# Mutating a minibinder against a Hymenobacter pullulanase domain

The target is a pullulanase all-beta domain-containing protein from Hymenobacter.

Target sequence: MGAHPAFRLPTQELIAQHLKFLPGLPPSTIGYQLIDHAGGDFWPTITVLFNGTGQVAALPVPAGKYNAVLRGLKINQHGLGPVVSSGTVEVAGSSALVLVQ

Starting binder: GDDDLDAVLRIYRRILEALRDSGDDDDEENERYARDIFRFFFRIAGLPSDDAREKAREYARALQ

Modelled complex:
Amino acid sequence: MGAHPAFRLPTQELIAQHLKFLPGLPPSTIGYQLIDHAGGDFWPTITVLFNGTGQVAALPVPAGKYNAVLRGLKINQHGLGPVVSSGTVEVAGSSALVLVQ
Amino acid sequence: GDDDLDAVLRIYRRILEALRDSGDDDDEENERYARDIFRFFFRIAGLPSDDAREKAREYARALQ
Repeated sequence: MGAHPAFRLPTQELIAQHLKFLPGLPPSTIGYQLIDHAGGDFWPTITVLFNGTGQVAALPVPAGKYNAVLRGLKINQHGLGPVVSSGTVEVAGSSALVLVQ
Repeated sequence: GDDDLDAVLRIYRRILEALRDSGDDDDEENERYARDIFRFFFRIAGLPSDDAREKAREYARALQ
């Protein structure tokens, strides 16, 4: 399915334009956003988080209301339910969280 | 680093395994979306997309 082209940016210039790594992440965690409808994606902002530790981590995500499309070991591009960030979100150990707005 | 790549590959493997076990009607669509998400990460980490996909498949196959 090509409905979400943000993950298929064709050039390094587009990647540099739309990809923003989140600041303040603990060791063994990764976080970034694809912003401004990257690649023409329906979602204005996609937030990708990976927790490579063995325990739950509170990761910095701009405050706001999000929908999860990947949480824990589940993925559903139509949504897994709302997630509200107060400035951090919890990500289970050895798991990913992908949030969309 | 290499530790970050290994962690992400392990997460991808676990998601592929969970999709196979779920029996969900949308498994193919969701697997393609998962592939896009993880392929993008491997691309920005400096791996060619074919190599990263093949490595993730190797991890998934080793669990069967």

All structures and binding outcomes here are computed predictions, and none is measured.

## Round 1: E29Q + N30H

On binder helix 2, E29 touches target M1 and Q77, while N30 hydrogen-bonds to the backbone of target I75. What happens with glutamine and histidine?

Prediction: The modelled interaction gets weaker. Q29 only grazes Q77, and H30 stays against I75 without the hydrogen bond. Either loss could matter, and the starting design remains the running best.

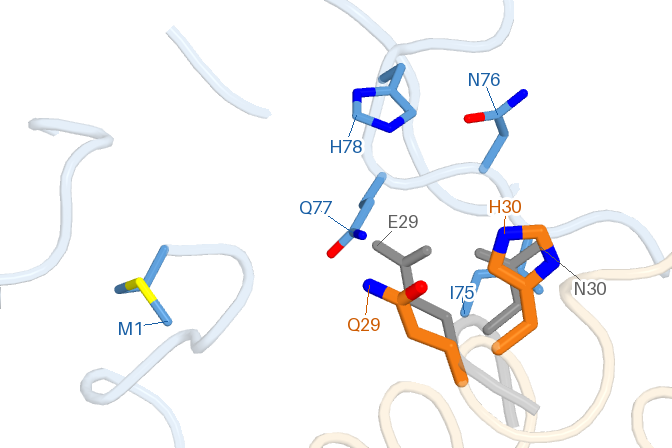
E29Q + N30H near target M1, I75 and Q77, with old side chains gray, new ones orange and target residues blue. Here and below, any dashes link polar atoms that lie close in one sampled model; the text follows the consensus of the predictions, so the two can differ.

## Round 2: I11S + F40V

Binder I11, on helix 1, meets target F50 and S94 to A96. Binder F40, on helix 2, meets target F7, I15, Y32 and L34. Can both be smaller?

Prediction: The modelled interaction gets much weaker, and the binder cannot be placed reliably. Removing nonpolar bulk from both helices probably costs too much buried surface.

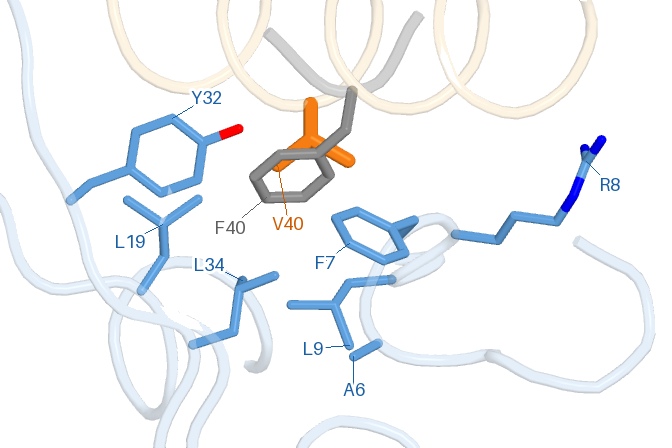
F40V beside target F7, Y32 and L34.

## Round 3: E29L + F38L

Binder E29 lies by target M1 and Q77, and binder F38, on helix 2, rests against target F50. Does leucine suit both sites?

Prediction: The pair weakens the modelled interaction. L29 has a backbone hydrogen bond with Q77, but L38 has no lasting contact, and binder F41 also leaves F50. Leucine may be too short to replace the ring.

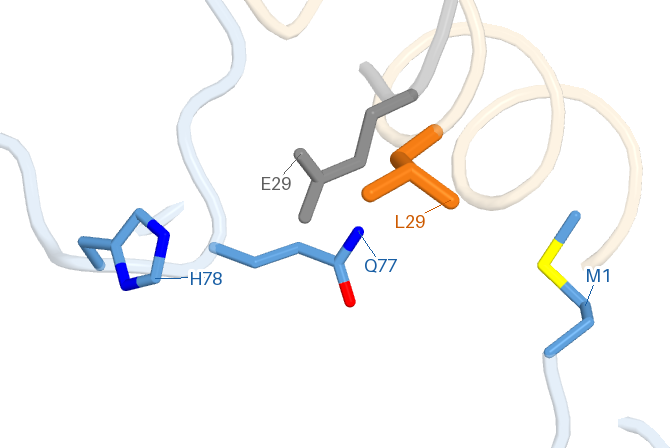
E29L near target M1, Q77 and H78.

## Round 4: E29N + R43K

Binder E29 borders target M1 and Q77, and binder R43, on helix 2, hydrogen-bonds to the backbone of target L9. How do two polar substitutes fare?

Prediction: The modelled interaction becomes far weaker, with no dependable placement. Lysine keeps the charge but lacks arginine's broad hydrogen-bonding head, a possible cause that cannot be separated from E29N.

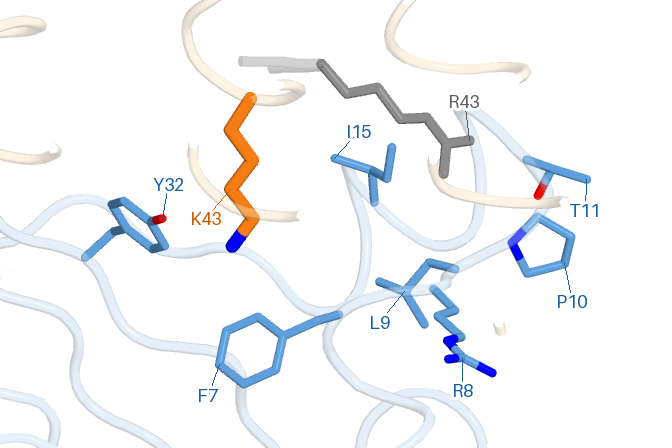
R43K near target R8, L9 and P10, with the variant overlaid on the earlier pose.

## Round 5: A18S + F38Y

Binder A18, on helix 1, grazes target L73, and binder F38 meets target F50. What does a hydroxyl on each do?

Prediction: A weaker modelled interaction results. S18 hydrogen-bonds to the L73 backbone and Y38 keeps F50, but binder I37 loses target V98. The cost of burying polar groups may outweigh the new bond.

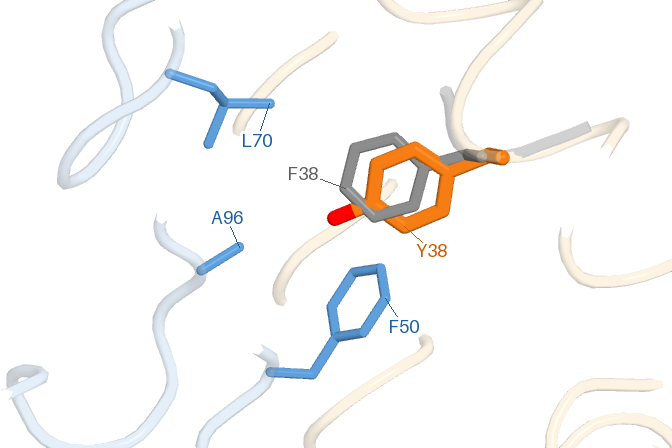
F38Y beside target F50, L70 and A96.

## Round 6: A7I + Y33L

Binder A7, on helix 1, skims target G52. Binder Y33, on helix 2, sits among target H4, F7, W43, I75 and Q77. What if one grows and the other shrinks?

Prediction: The modelled interaction gets stronger, and this variant becomes the running best. I7 reaches target S28, I30 and G52. L33 trades H4 for target V69 and keeps its other neighbors. Leucine may fit this largely nonpolar pocket better, though either mutation could be responsible.

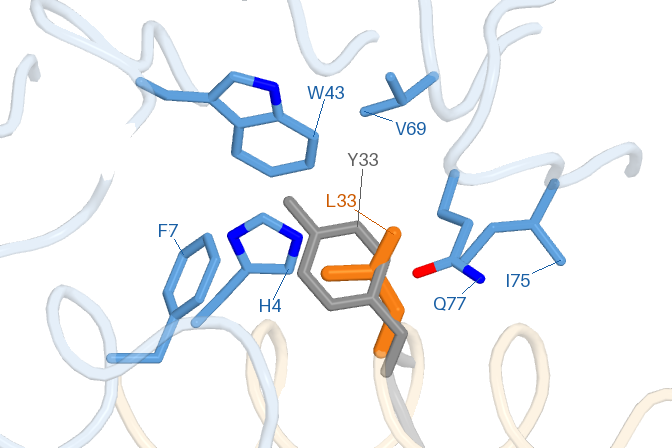
Y33L among target H4, F7, W43, V69, I75 and Q77.

## Round 7: D4E + A34V + I37L

Binder D4, on helix 1, touches target I30. On binder helix 2, A34 brushes target I75 and I37 meets target F7 and V98. Are these modest substitutions tolerated?

Prediction: The modelled interaction weakens sharply. E4 keeps I30, V34 engages I75 and L37 adds target V48, while binder F41 loses target F50. These contacts hardly explain so large a drop.

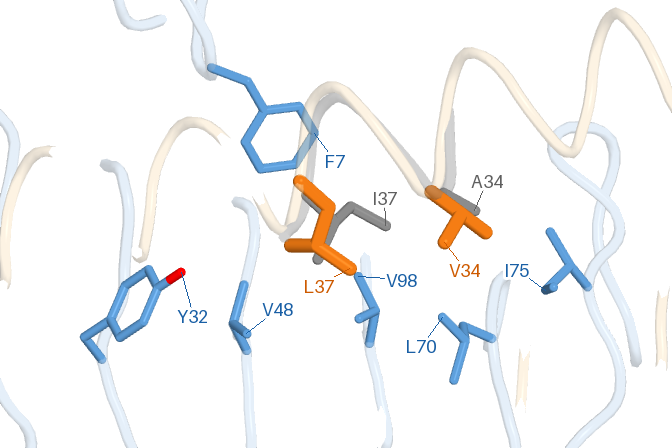
I37L + A34V near target F7, V48, I75 and V98.

## Round 8: R14I + L33W

Binder R14, on helix 1, lies against target L73 and hydrogen-bonds to the backbone of target S94. Binder L33 occupies the pocket by target F7 and W43. What do isoleucine and tryptophan bring?

Prediction: They make the modelled interaction much weaker. I14 cannot supply the side-chain hydrogen bond, and W33 gains target H4 but loses F7. Binder N30 also loses a backbone bond with target Q77, so the large ring may displace its neighbors.

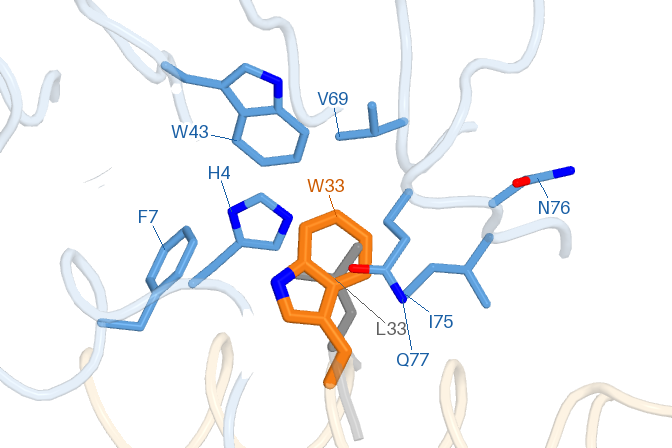
L33W among target H4, F7, W43 and I75.

## Round 9: V8L + D21E + N30R

On binder helix 1, V8 touches target F50 and D21 has no regular partner. Binder N30 contacts target I75 and N76 and hydrogen-bonds to the Q77 backbone. Do longer side chains help?

Prediction: The modelled interaction is far weaker. L8 keeps F50 and E21 stays unengaged, while R30 retains only I75. As with histidine earlier, asparagine's hydrogen bond disappears, a plausible part of the cost.

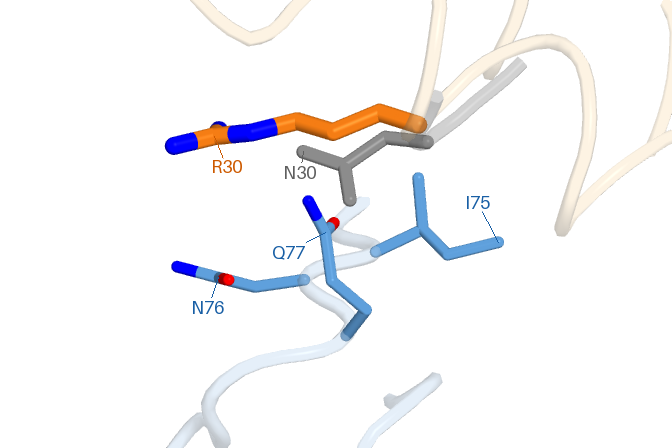
N30R beside target I75, N76 and Q77.

## Round 10: I7A + A52V

Binder I7 covers target S28, I30 and G52, while binder A52, on helix 3, has no consistent target contact. What follows from restoring alanine at 7 and placing valine at 52?

Prediction: The modelled interaction stays about the same, so the running best keeps I7. A7 only skims G52, and V52 finds no partner. This suggests that Y33L supplied most of the gain in round 6, unless V52 compensates indirectly.

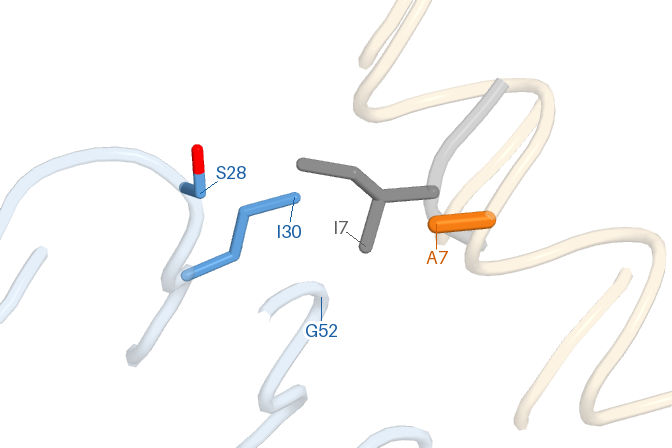
I7A near target S28, I30 and G52.

## Round 11: D4I + A18R + I44T

Binder D4 touches target I30, and binder A18 touches target L73. Binder I44, on helix 2, meets target L19, F21 and Y32. What is the net effect of changing all three?

Prediction: The modelled interaction is essentially unchanged, and the running best stands. I4 adds target T29 and G52, and R18 adds target K74. T44 exchanges its former partners for target I15. Gains and losses may cancel.

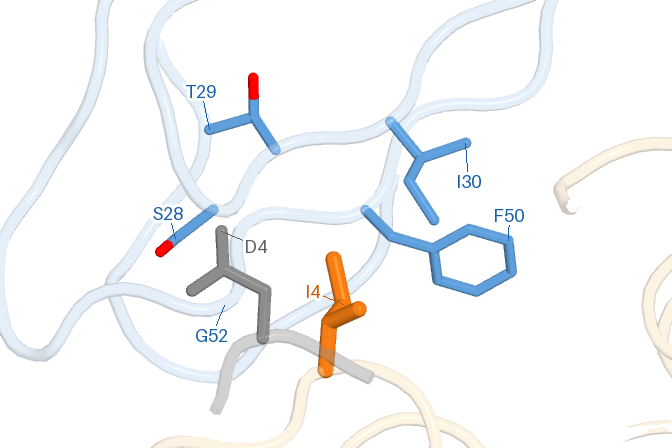
D4I near target T29, I30 and G52, with the old binder overlaid on the new pose.

## Round 12: I7R + R32L + R43H

Binder I7 meets target S28, I30 and G52. On binder helix 2, R32 grazes target M1 and G2, and R43 bonds to the target L9 backbone. What if the arginines are redistributed?

Prediction: The modelled interaction gets weaker, and the binder shifts position. R7 has no stable partner, L32 rests on G2, and H43 merely brushes target I15. Binder R14 also loses its bond to target S94, so missing backbone anchors may contribute.

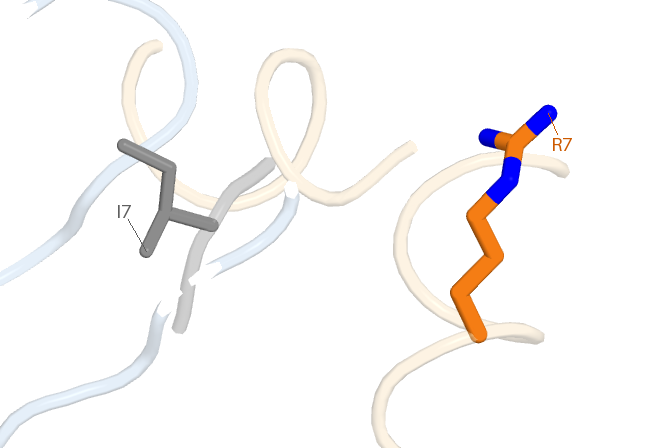
I7R, with the old binder overlaid on the new pose and no target residue near enough to draw.

## Round 13: N30G + D36E + F38L

On binder helix 2, N30 bonds to the target Q77 backbone, D36 forms a salt bridge with target R8, and F38 meets target F50. How does the helix take these substitutions?

Prediction: The modelled interaction gets considerably weaker. E36 preserves the salt bridge, but G30 loses the hydrogen bond, and both L38 and binder F41 fall away from F50. Glycine may also loosen the helix.

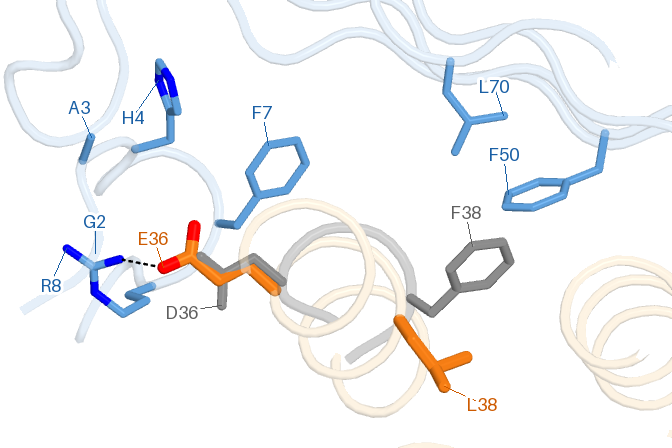
D36E + F38L near target F7, R8 and F50.

## Round 14: F38V + F41L

Binder F38 and F41, both on helix 2, share target F50, and F41 also touches target I30. Can aliphatic side chains do their job?

Prediction: A much weaker modelled interaction follows. L41 keeps both partners and adds target Y32, but V38 loses hold of the target. Like leucine at 38, valine seems unable to reach F50.

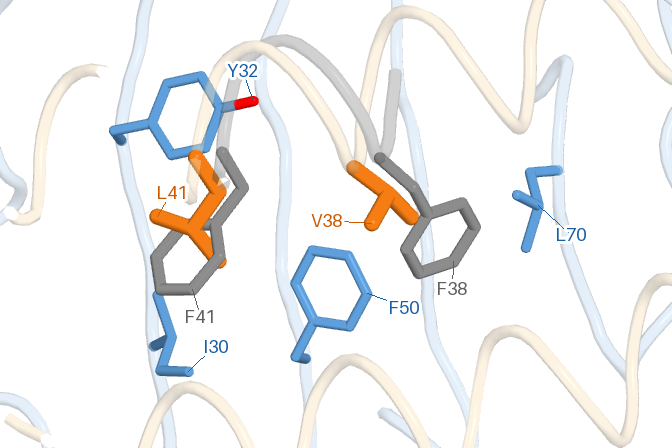
F41L + F38V near target I30, Y32 and F50.

## Round 15: A34L + F40Q + P48K

On binder helix 2, A34 brushes target I75, F40 lies against target F7, Y32 and L34, and P48 has no regular partner. What do leucine, glutamine and lysine do here?

Prediction: The modelled interaction gets stronger, giving a new running best. Binder L34 engages target L70 and I75, and K48 reaches target F21. Q40 keeps F7 and hydrogen-bonds to the backbone of target A6, R8 and L9. Its amide appears to satisfy polar backbone groups that neither phenylalanine nor valine can, and removing proline may steady the helix. No mutation can take sole credit.

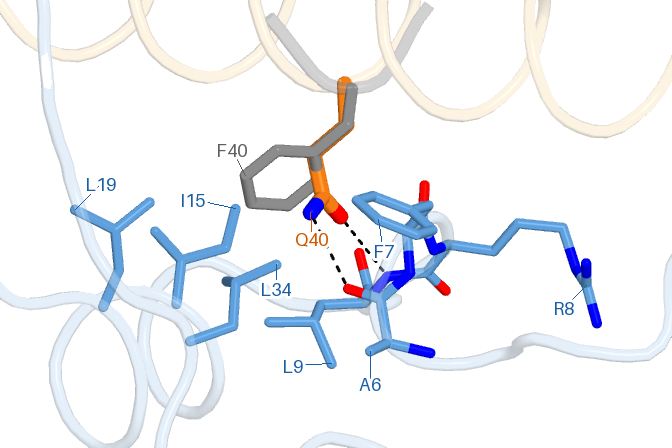
F40Q beside target A6, F7, R8 and L9.

## Round 16: I15V + E29P + R32A

Binder I15, on helix 1, meets target L70 and L73. Binder E29 now hydrogen-bonds to target Q77, and binder R32 touches target G2. What happens when all three are shortened?

Prediction: The modelled interaction weakens greatly, leaving no trustworthy placement. Valine offers less nonpolar surface, and proline removes the carboxylate and may distort the helix, but their separate effects are unknown.

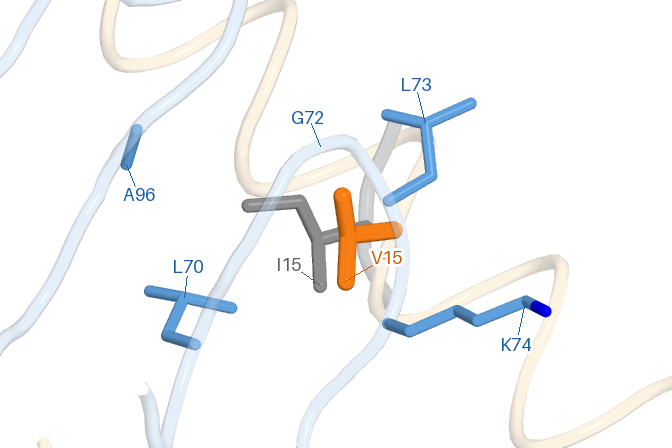
I15V near target L70 and L73, with the variant overlaid on the earlier pose.

## The final design

The overall best comes from round 15 and carries A7I + Y33L + A34L + F40Q + P48K. Its modelled interaction is much stronger than the starting design's, and its interface is predicted with confidence.

Final binder: GDDDLDIVLRIYRRILEALRDSGDDDDEENERLLRDIFRQFFRIAGLKSDDAREKAREYARALQ

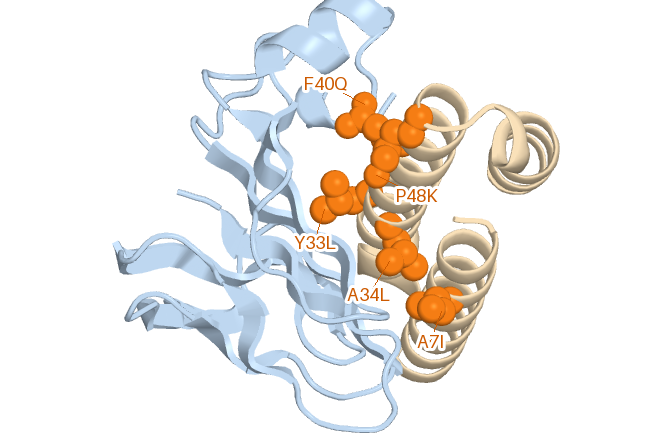
The final complex, with the target pale blue, the binder pale orange and side chains that differ from the start as orange spheres.

## What does this target want from a binder?

The predictions favor a nonpolar core spread over two binder helices. On helix 1, V8 meets target F50, I11 meets target S94 and S95, and I15 meets target L70 and L73. On helix 2, leucines at 33 and 34 and isoleucine at 37 cover target F7, L70, I75 and V98, while phenylalanines at 38 and 41 meet target F50.

Around that core, they favor polar side chains that reach the target's backbone: binder R14 to S94, N30 to Q77, Q40 to A6, R8 and L9, and R43 to L9. Binder E29 bonds to target Q77, and binder D36 pairs with target R8. Binder positions 4, 7, 18 and 44 appear more forgiving.

The predictions discourage replacing binder E29, N30, F38 or R43, placing tryptophan at 33, and shrinking I11 or I15. Each of these changes comes with other mutations, so its individual cost remains an inference.